The target was an HTH hxlR-type domain-containing protein from Actinomycetes.

Target sequence: MTRTYDDGCGIAHALDLVGERWALLVVRELLLGPKRFTDLRAGLPGVSANILSQRLRELEAGGIVARTTLPPPAGVAVYALRPRGAELEPVVLALGSWGIRSPTLPRDAHLGVDSVILSLAAQLTHTEPPATYELRLGAYQFAVRLHDGSVDVSRGSAERPEAVITTTPRQLDAIVSGDRTLSDVVATGEASVDGDEDAANRFATYFAPV

Starting minibinder sequence: MAADYEDRLEKAWEAIAEKGPEYYELADELYDRIIKKRFESGTSLDSLYRAAERYLQALEYLAEGRFEEVEKI

Structure prediction before any mutation:
């Protein structure tokens, strides 16, 4: 770590660790599990390989990220958050909540799968009735459970989901933000629903635009 | 077996990391061609383990700068 603010404030020290360009976005990309270098880069449009490599070294030196290996047959080197790095999850989510309320938010820019999934917690307003959904975003599947005032997300298929919603990250964002209804997105062919239609239409009602 | 694989992979990756970030992407391209493609094709578990061994061998050659050997895999 070559850059510091020389300030004893917790905020200043946090910025010493994760304040470089891309640093917190790398943390965001690892919140839902480990990733290869190439998969990290794919989630960060515009980052060069040199810059990403440098950020990963700095995050490793700061005790936030670790390089590890998956056992065969996956058999690949990946980056994962260390426990100290995983503690940044509520910080990243709070920063995202603050940022999405900006009147200058670039609504046409890239929106990644992990970004949309992580934003669900920030937009949640209630969990009544409780429900389980499966969200399919391209090649990725997520189990989403709404209960007890919280939303739990895990990668993979949901067990007994009330509805399976297949769409894109951008359309899912539009639905949970209230910009489009699920019915309209289905009517244009940009989403599909399997399961209980009433439950599917209720999905957006759990969330509010920020 | 899994521990031996992981130790070899870590050693090879450490050597690749010293060469520069373009080598990370070369290694991931090899992974996509050798392992990921087989996961997508729905091959047997035995075939996946053999692909993992061939990927590791390719990675070890890459770490040593033995590009002709990498191409043979």
């Amino acid at each position: 770590m070559t850059r510091t603010y020389d300030d004893g404030c917790g905020i200043a020290h946090a910025l010493d660790l994760v304040g470089e360009r891309w640093a917190l976005l790398v943390v965001r990309e690892l919140l839902l599990g480990p990733k290869r270098f190439t998969d990290l880069r794919a989630g960060l449009p515009g980052v060069s390989a040199n810059i990403l490599s440098q950020r990963l070294r700095e995050l490793e030196a700061g005790g936030i990220v670790a390089r590890t290996t998956l056992p065969p047959p996956a058999g690949v080197a990946v980056y994962a958050l260390r426990p100290r790095g995983a503690e940044l999850e509520p910080v990243v989510l709070a920063l995202g909540s603050w940022g999405i309320r900006s009147p200058t938010l670039p609504r046409d820019a890239h929106l990644g799968v992990d970004s949309v999934i992580l934003s669900l917690a920030a937009q949640l307003t209630h969990t009544e009735p409780p429900a389980t959904y499966e969200l399919r975003l391209g090649a990725y599947q997520f189990a989403v459970r709404l209960h007890d005032g919280s939303v739990d997300v895990s990668r993979g298929s949901a067990e007994r989901p009330e509805a399976v919603i297949t769409t894109t990250p951008r359309q899912l964002d539009a639905i949970v933000s209230g910009d489009r209804t699920l019915s309209d997105v289905v009517a244009t062919g940009e989403a599909s629903v399997d399961g209980d239609e009433d439950a599917a239409n209720r999905f957006a009602t759990y969330f509010a635009p920020v | 077996m899994a521990a031996d694989y992981e130790d070899r992979l870590e050693k090879a990756w450490e050597a690749i990391a010293e060469k520069g970030p373009e080598y990370y992407e070369l290694a991931d391209e090899l992974y996509d061609r050798i392992i990921k493609k087989r996961f997508e094709s729905g091959t047997s578990l035995d075939s996946l383990y053999r692909a993992a061994e061939r990927y590791l061998q390719a990675l070890e050659y890459l770490a040593e700068g033995r590009f002709e050997e990498v191409e043979k895999i």

All structures and binding outcomes described here were predicted by computation, not measured.

## Mutant 1: positions 25 and 52

The binder substitutions Glu25→Ser/Ala52→Arg ranked far below the starting design, which remained the incumbent. In helix 2, Glu25 had lain against target Phe37 and formed a salt bridge with target Arg41; the short, neutral serine hardly reached either. In helix 3, arginine only grazed target Pro73, where alanine had fitted closely. Either loss could have been responsible.

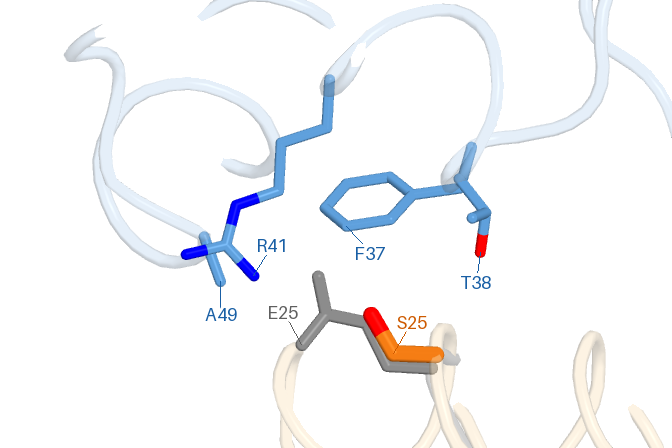
Glu25→Ser, with the old side chain in gray, the new one in orange, and target Phe37, Thr38, Arg41 and Ala49 in blue. These views use one predicted model apiece and draw its polar contacts as dashes; a bond that most other predictions lack is treated as absent in the text.

## Mutant 2: position 32

Asp32→Glu was predicted to be strongly deleterious. This helix 2 position kept its salt bridge to target Arg36, but binder Asp28 lost a backbone hydrogen bond with that arginine, and binder Tyr31 lost contact with target Ala74. Charge alone was insufficient: accommodating the extra methylene probably shifted the neighbouring contacts.

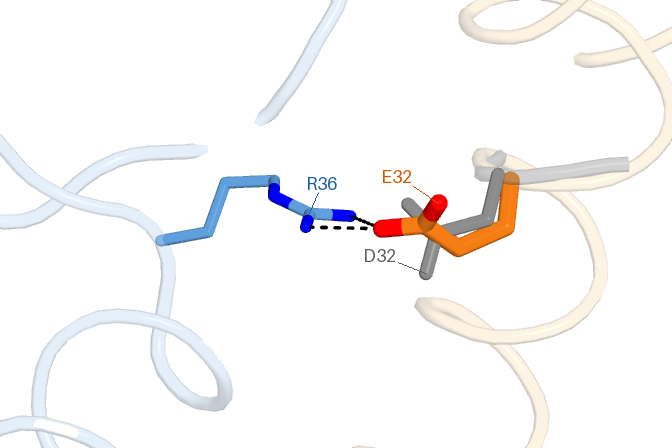
Asp32→Glu beside target Arg36.

## Mutant 3: positions 2 and 48

Ala2→Phe/Leu48→Ala was far inferior by the score. Shortening Leu48 in helix 3 removed its nonpolar contact with target Pro73, while the phenylalanine in the N-terminal loop found no lasting partner. Binder Tyr5 also lost its packing and hydrogen bond with target Gly75, suggesting a looser hold on the target's proline-rich loop and adjoining strand.

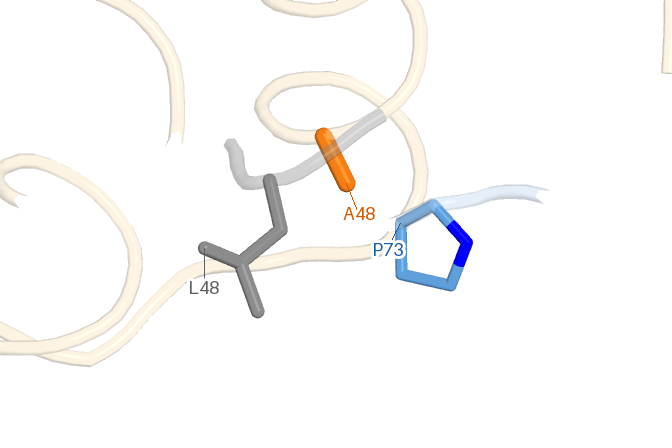
Leu48→Ala beside target Pro73.

## Mutant 4: positions 6 and 28

With Glu6→Val/Asp28→Trp, the modelled interface deteriorated sharply, and the binder could not be placed reliably. Glu6 in helix 1 had rested on target Pro71. Asp28 in helix 2 had hydrogen-bonded to both the backbone and side chain of target Thr38, an arrangement a bulky indole seemed unlikely to reproduce, although this mutant did not separate the substitutions.

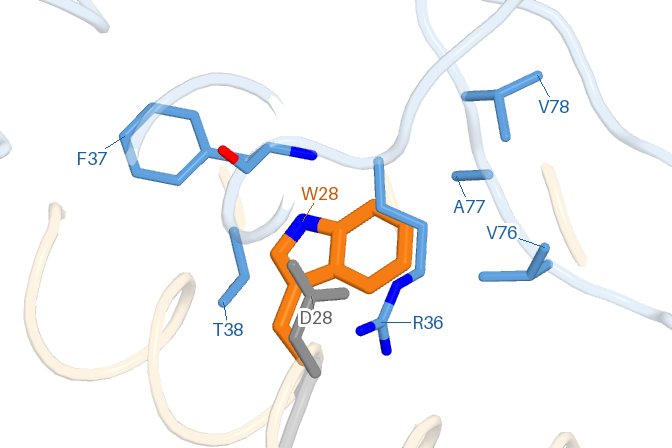
Asp28→Trp laid onto the incumbent's pose, near target Arg36, Phe37, Thr38 and Val76.

## Mutant 5: positions 6 and 32

Glu6→Arg/Asp32→Ser ranked much lower than the incumbent. Arg6 merely brushed target Pro71 and Pro72, and Ser32 offered target Arg36 a hydrogen bond in place of a salt bridge. Binder Tyr5 again parted from target Gly75. New contacts, including a hydrogen bond from binder Tyr24 to target Ser53, evidently did not compensate.

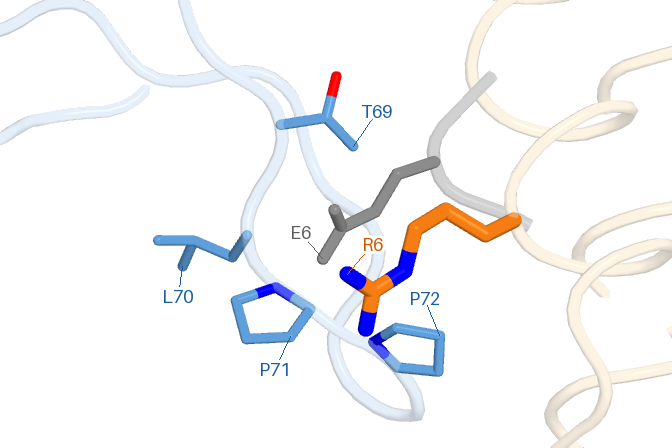
Glu6→Arg beside target Thr69, Leu70, Pro71 and Pro72.

## Mutant 6: position 32

Asp32→Leu was predicted to be severely deleterious and gave no dependable binding arrangement. Leucine branches like aspartate but has a neutral, nonpolar side chain, so the likely cost was leaving target Arg36 without its carboxylate partner.

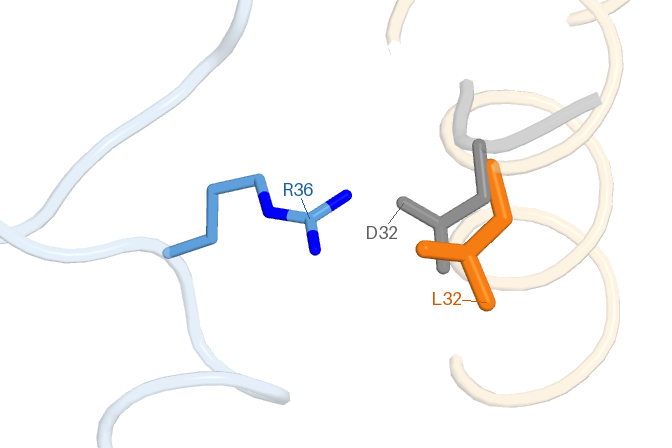
Asp32→Leu laid onto the incumbent's pose, beside target Arg36.

## Mutant 7: position 24

Tyr24→Leu ranked higher and became the incumbent. Leucine preserved this helix 2 position's contact with target Phe37, so an aromatic ring was not required. Binder Asp28 gained a hydrogen bond to the backbone of Phe37, and binder Leu45 met target Pro73. The smaller hydrophobic side chain may have let the helix settle more snugly.

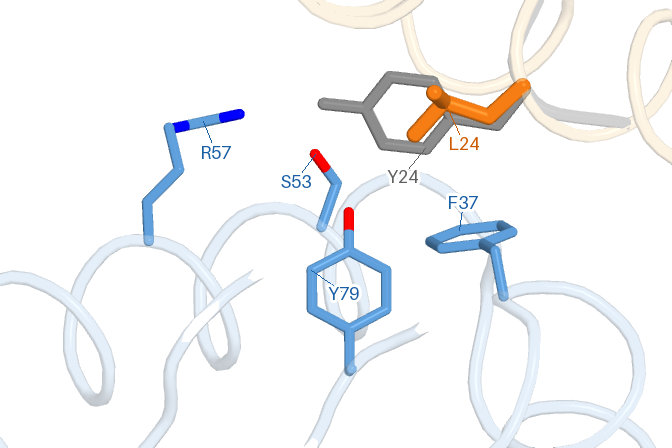
Tyr24→Leu among target Phe37, Ser53, Arg57 and Tyr79.

## Mutant 8: positions 32 and 49

Asp32→His/Tyr49→Trp fell far below the new incumbent, with no trustworthy model of the complex. Histidine removed the negative charge facing target Arg36, while tryptophan enlarged a helix 3 ring that had rested on target Pro72 and Pro73. Earlier mutants cast suspicion on the loss of Asp32, but the tryptophan's own effect remained unknown.

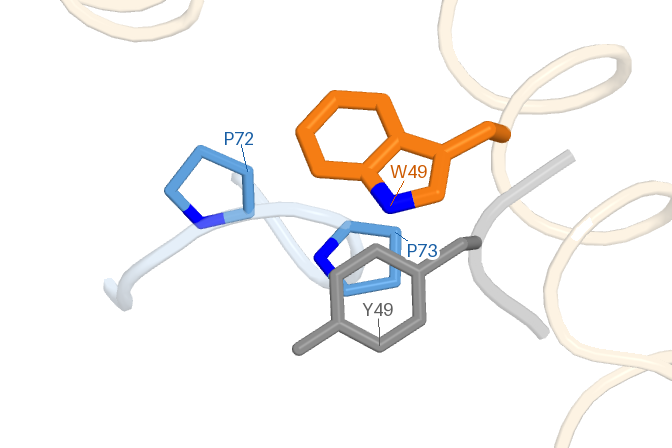
Tyr49→Trp beside target Pro72 and Pro73.

## Mutant 9: position 5

Tyr5→Phe was inferior by the score. The ring, in helix 1, still lay against target Pro72 and Gly75, but without its hydroxyl it could not hydrogen-bond to the Gly75 backbone. That bond apparently outweighed the new packing of binder Leu9 on target Gly75 and binder Pro21 on target Phe37.

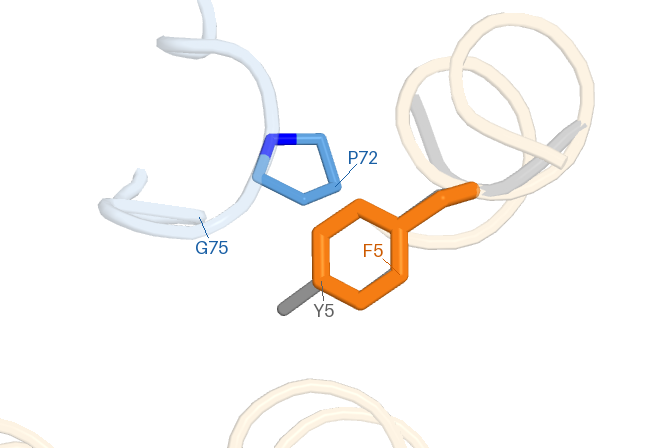
Tyr5→Phe beside target Pro72 and Gly75.

## Mutant 10: position 21

Pro21→Gly was predicted to be beneficial and was carried forward with Leu24. The proline, in helix 2, had pressed against Ala49, Asn50 and Ser53 of a target helix. Glycine exchanged that packing for a hydrogen bond between its own backbone and Ser53, plausibly because removing the ring allowed a closer approach and freed the backbone amide.

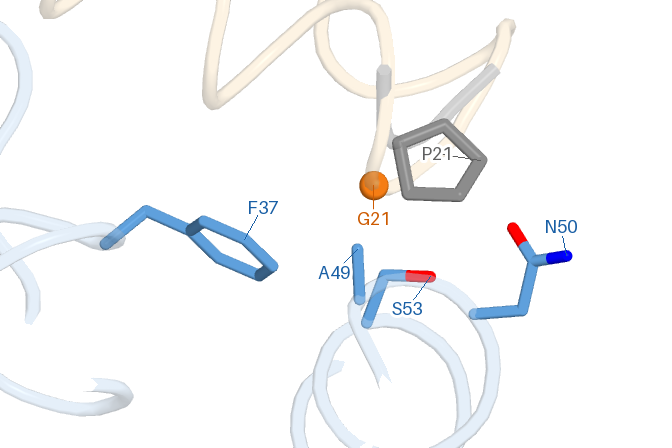
Pro21→Gly among target Phe37, Ala49, Asn50 and Ser53.

## Mutant 11: position 28

Asp28→Asn made the modelled interface deteriorate greatly, leaving the binder's placement uncertain. Aspartate had hydrogen-bonded to the backbone of target Phe37 and Thr38 and to the Thr38 hydroxyl. Asparagine is nearly the same size but is neutral and replaces an acceptor oxygen with a donor, which suggested that the site needed the carboxylate itself.

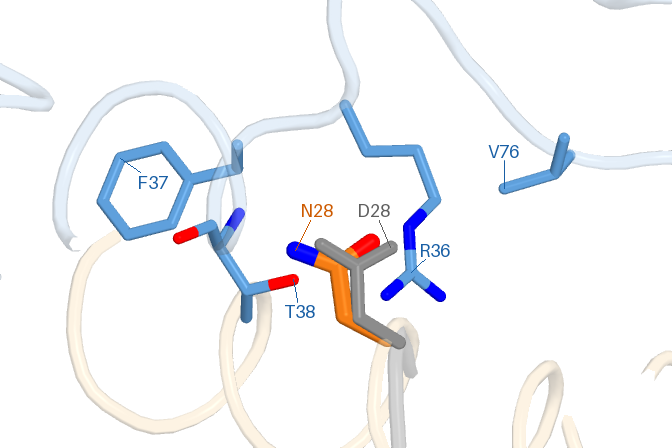
Asp28→Asn laid onto the incumbent's pose, near target Arg36, Phe37, Thr38 and Val76.

## Mutant 12: position 35

Ile35→Ala was predicted to be neutral and was not retained. The isoleucine, in helix 2, had only skimmed target Pro73 and Ala74, so there was probably little to lose. Alanine made no persistent contact, and a new salt bridge between binder Glu22 and target Arg41 brought no net advantage.

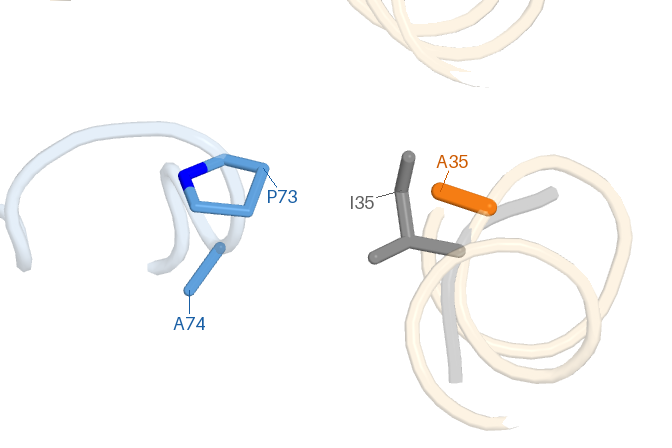
Ile35→Ala beside target Pro73 and Ala74.

## Mutant 13: position 28

Asp28→Phe ranked far lower and yielded no credible docking arrangement. A phenyl ring could not replace the hydrogen bonds to target Phe37 and Thr38. Bulk may have contributed, but the missing carboxylate was the feature shared with both the asparagine and tryptophan mutants.

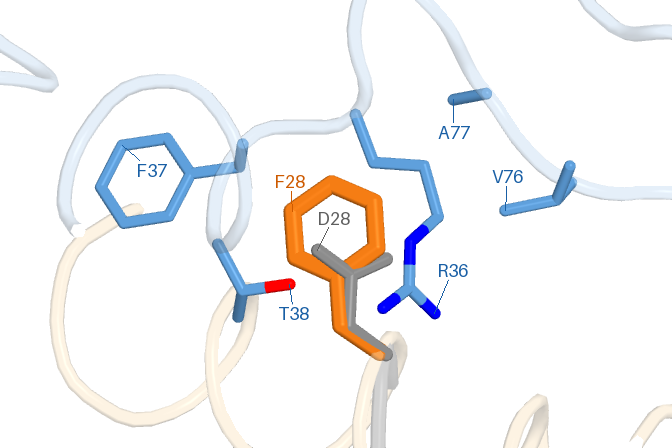
Asp28→Phe laid onto the incumbent's pose, near target Arg36, Phe37, Thr38 and Val76.

## Mutant 14: position 21

Gly21→Arg was greatly inferior by the score, and the binder had no well-defined placement. Where the glycine backbone had bonded to target Ser53, a long, positively charged side chain probably crowded the target helix.

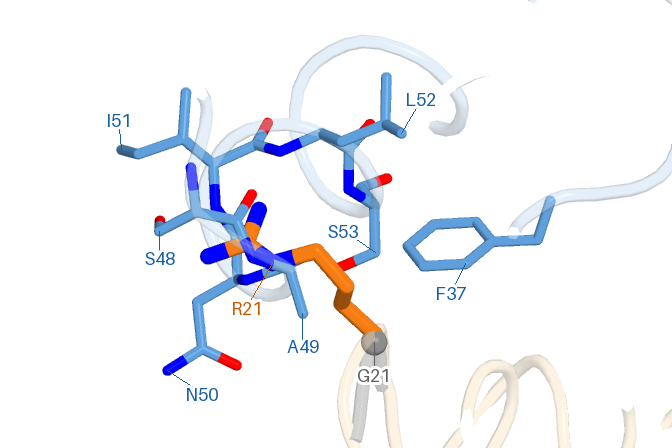
Gly21→Arg laid onto the incumbent's pose, near target Phe37, Ala49, Asn50 and Ser53.

## Mutant 15: position 6

Glu6→Val ranked about level with the incumbent, which was kept. Valine leaned on target Pro72 just as glutamate did at this stage, so the charge appeared dispensable. Although the background had changed, this pointed to Asp28→Trp as the damaging substitution in mutant 4.

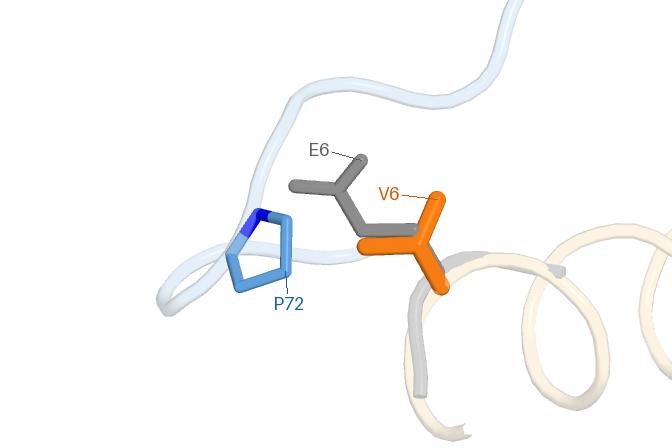
Glu6→Val beside target Pro72.

## Mutant 16: position 21

Gly21→Lys was predicted to be highly deleterious, and no reliable complex emerged. Like arginine, lysine probably obstructed the backbone's approach to target Ser53. Because both residues are long and cationic, crowding could not be distinguished from repulsion by the site's arginines.

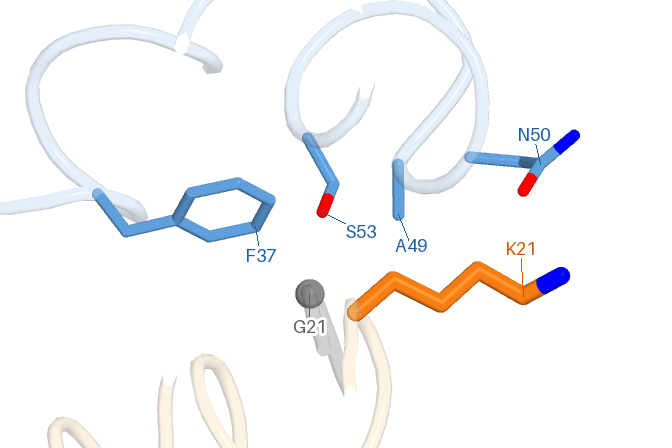
Gly21→Lys among target Phe37, Ala49, Asn50 and Ser53.

## Mutant 17: positions 9 and 35

With Leu9→Asn/Ile35→Tyr, the modelled interface improved, and both substitutions were kept. In helix 1, Asn9 traded leucine's packing on target Thr69 and Gly75 for a hydrogen bond to the Gly75 backbone, while binder Trp13 gained contact with Thr69. Tyr35 settled on target Pro73 as binder Phe39 left it. An amide suits exposed backbone and an aromatic ring suits proline, so either substitution, or both, may have helped.

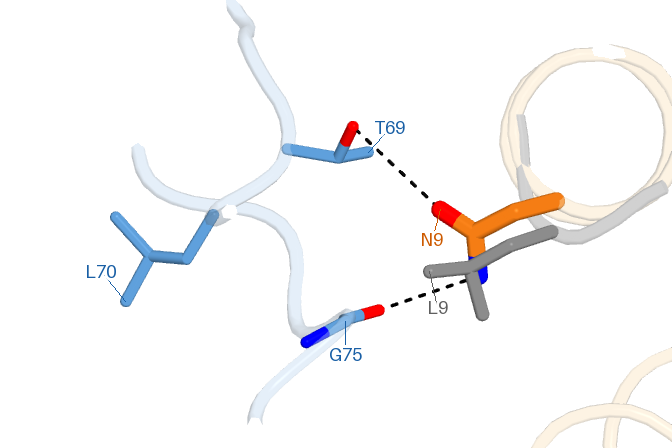
Leu9→Asn beside target Thr69, Leu70 and Gly75.

## What the predictions favored

Mutant 17 was the best design overall. Carrying Leu9→Asn/Pro21→Gly/Tyr24→Leu/Ile35→Tyr, it ranked far above the start and had a confidently predicted interface.

Final sequence: MAADYEDRNEKAWEAIAEKGGEYLELADELYDRIYKKRFESGTSLDSLYRAAERYLQALEYLAEGRFEEVEKI

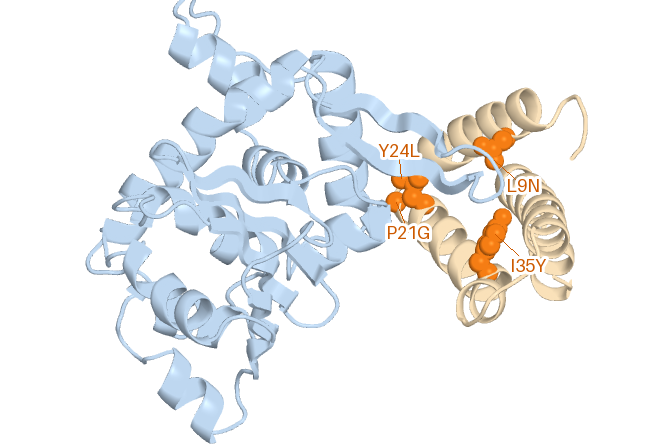
The final complex, with the target in pale blue, the binder in pale orange, and side chains that differ from the start as orange spheres.

The predictions favored an acidic face on binder helix 2: Asp28 bonded to target Phe37 and Thr38, Asp32 paired with target Arg36, and Glu25, never tested alone, paired with target Arg41. On the same helix, they preferred leucine to tyrosine at position 24, against target Phe37, and glycine at position 21, beside target Ser53.

Along the target's proline-rich loop and adjoining strand, the favored design placed aromatic side chains: binder Tyr5 on Pro72, Tyr35 and Tyr49 on Pro73, Tyr31 on Ala74 and Val76, and Trp13 on Val76 and Ala77. The target's Gly75 backbone appeared to reward a hydrogen-bonding partner, initially binder Tyr5 and finally Asn9 and Trp13. Binder position 6 accepted either glutamate or valine.

The changes to avoid, by these predictions, were long cationic side chains at binder position 21 and replacement of Asp28 or Asp32, even by such close relatives as asparagine at 28 or glutamate at 32.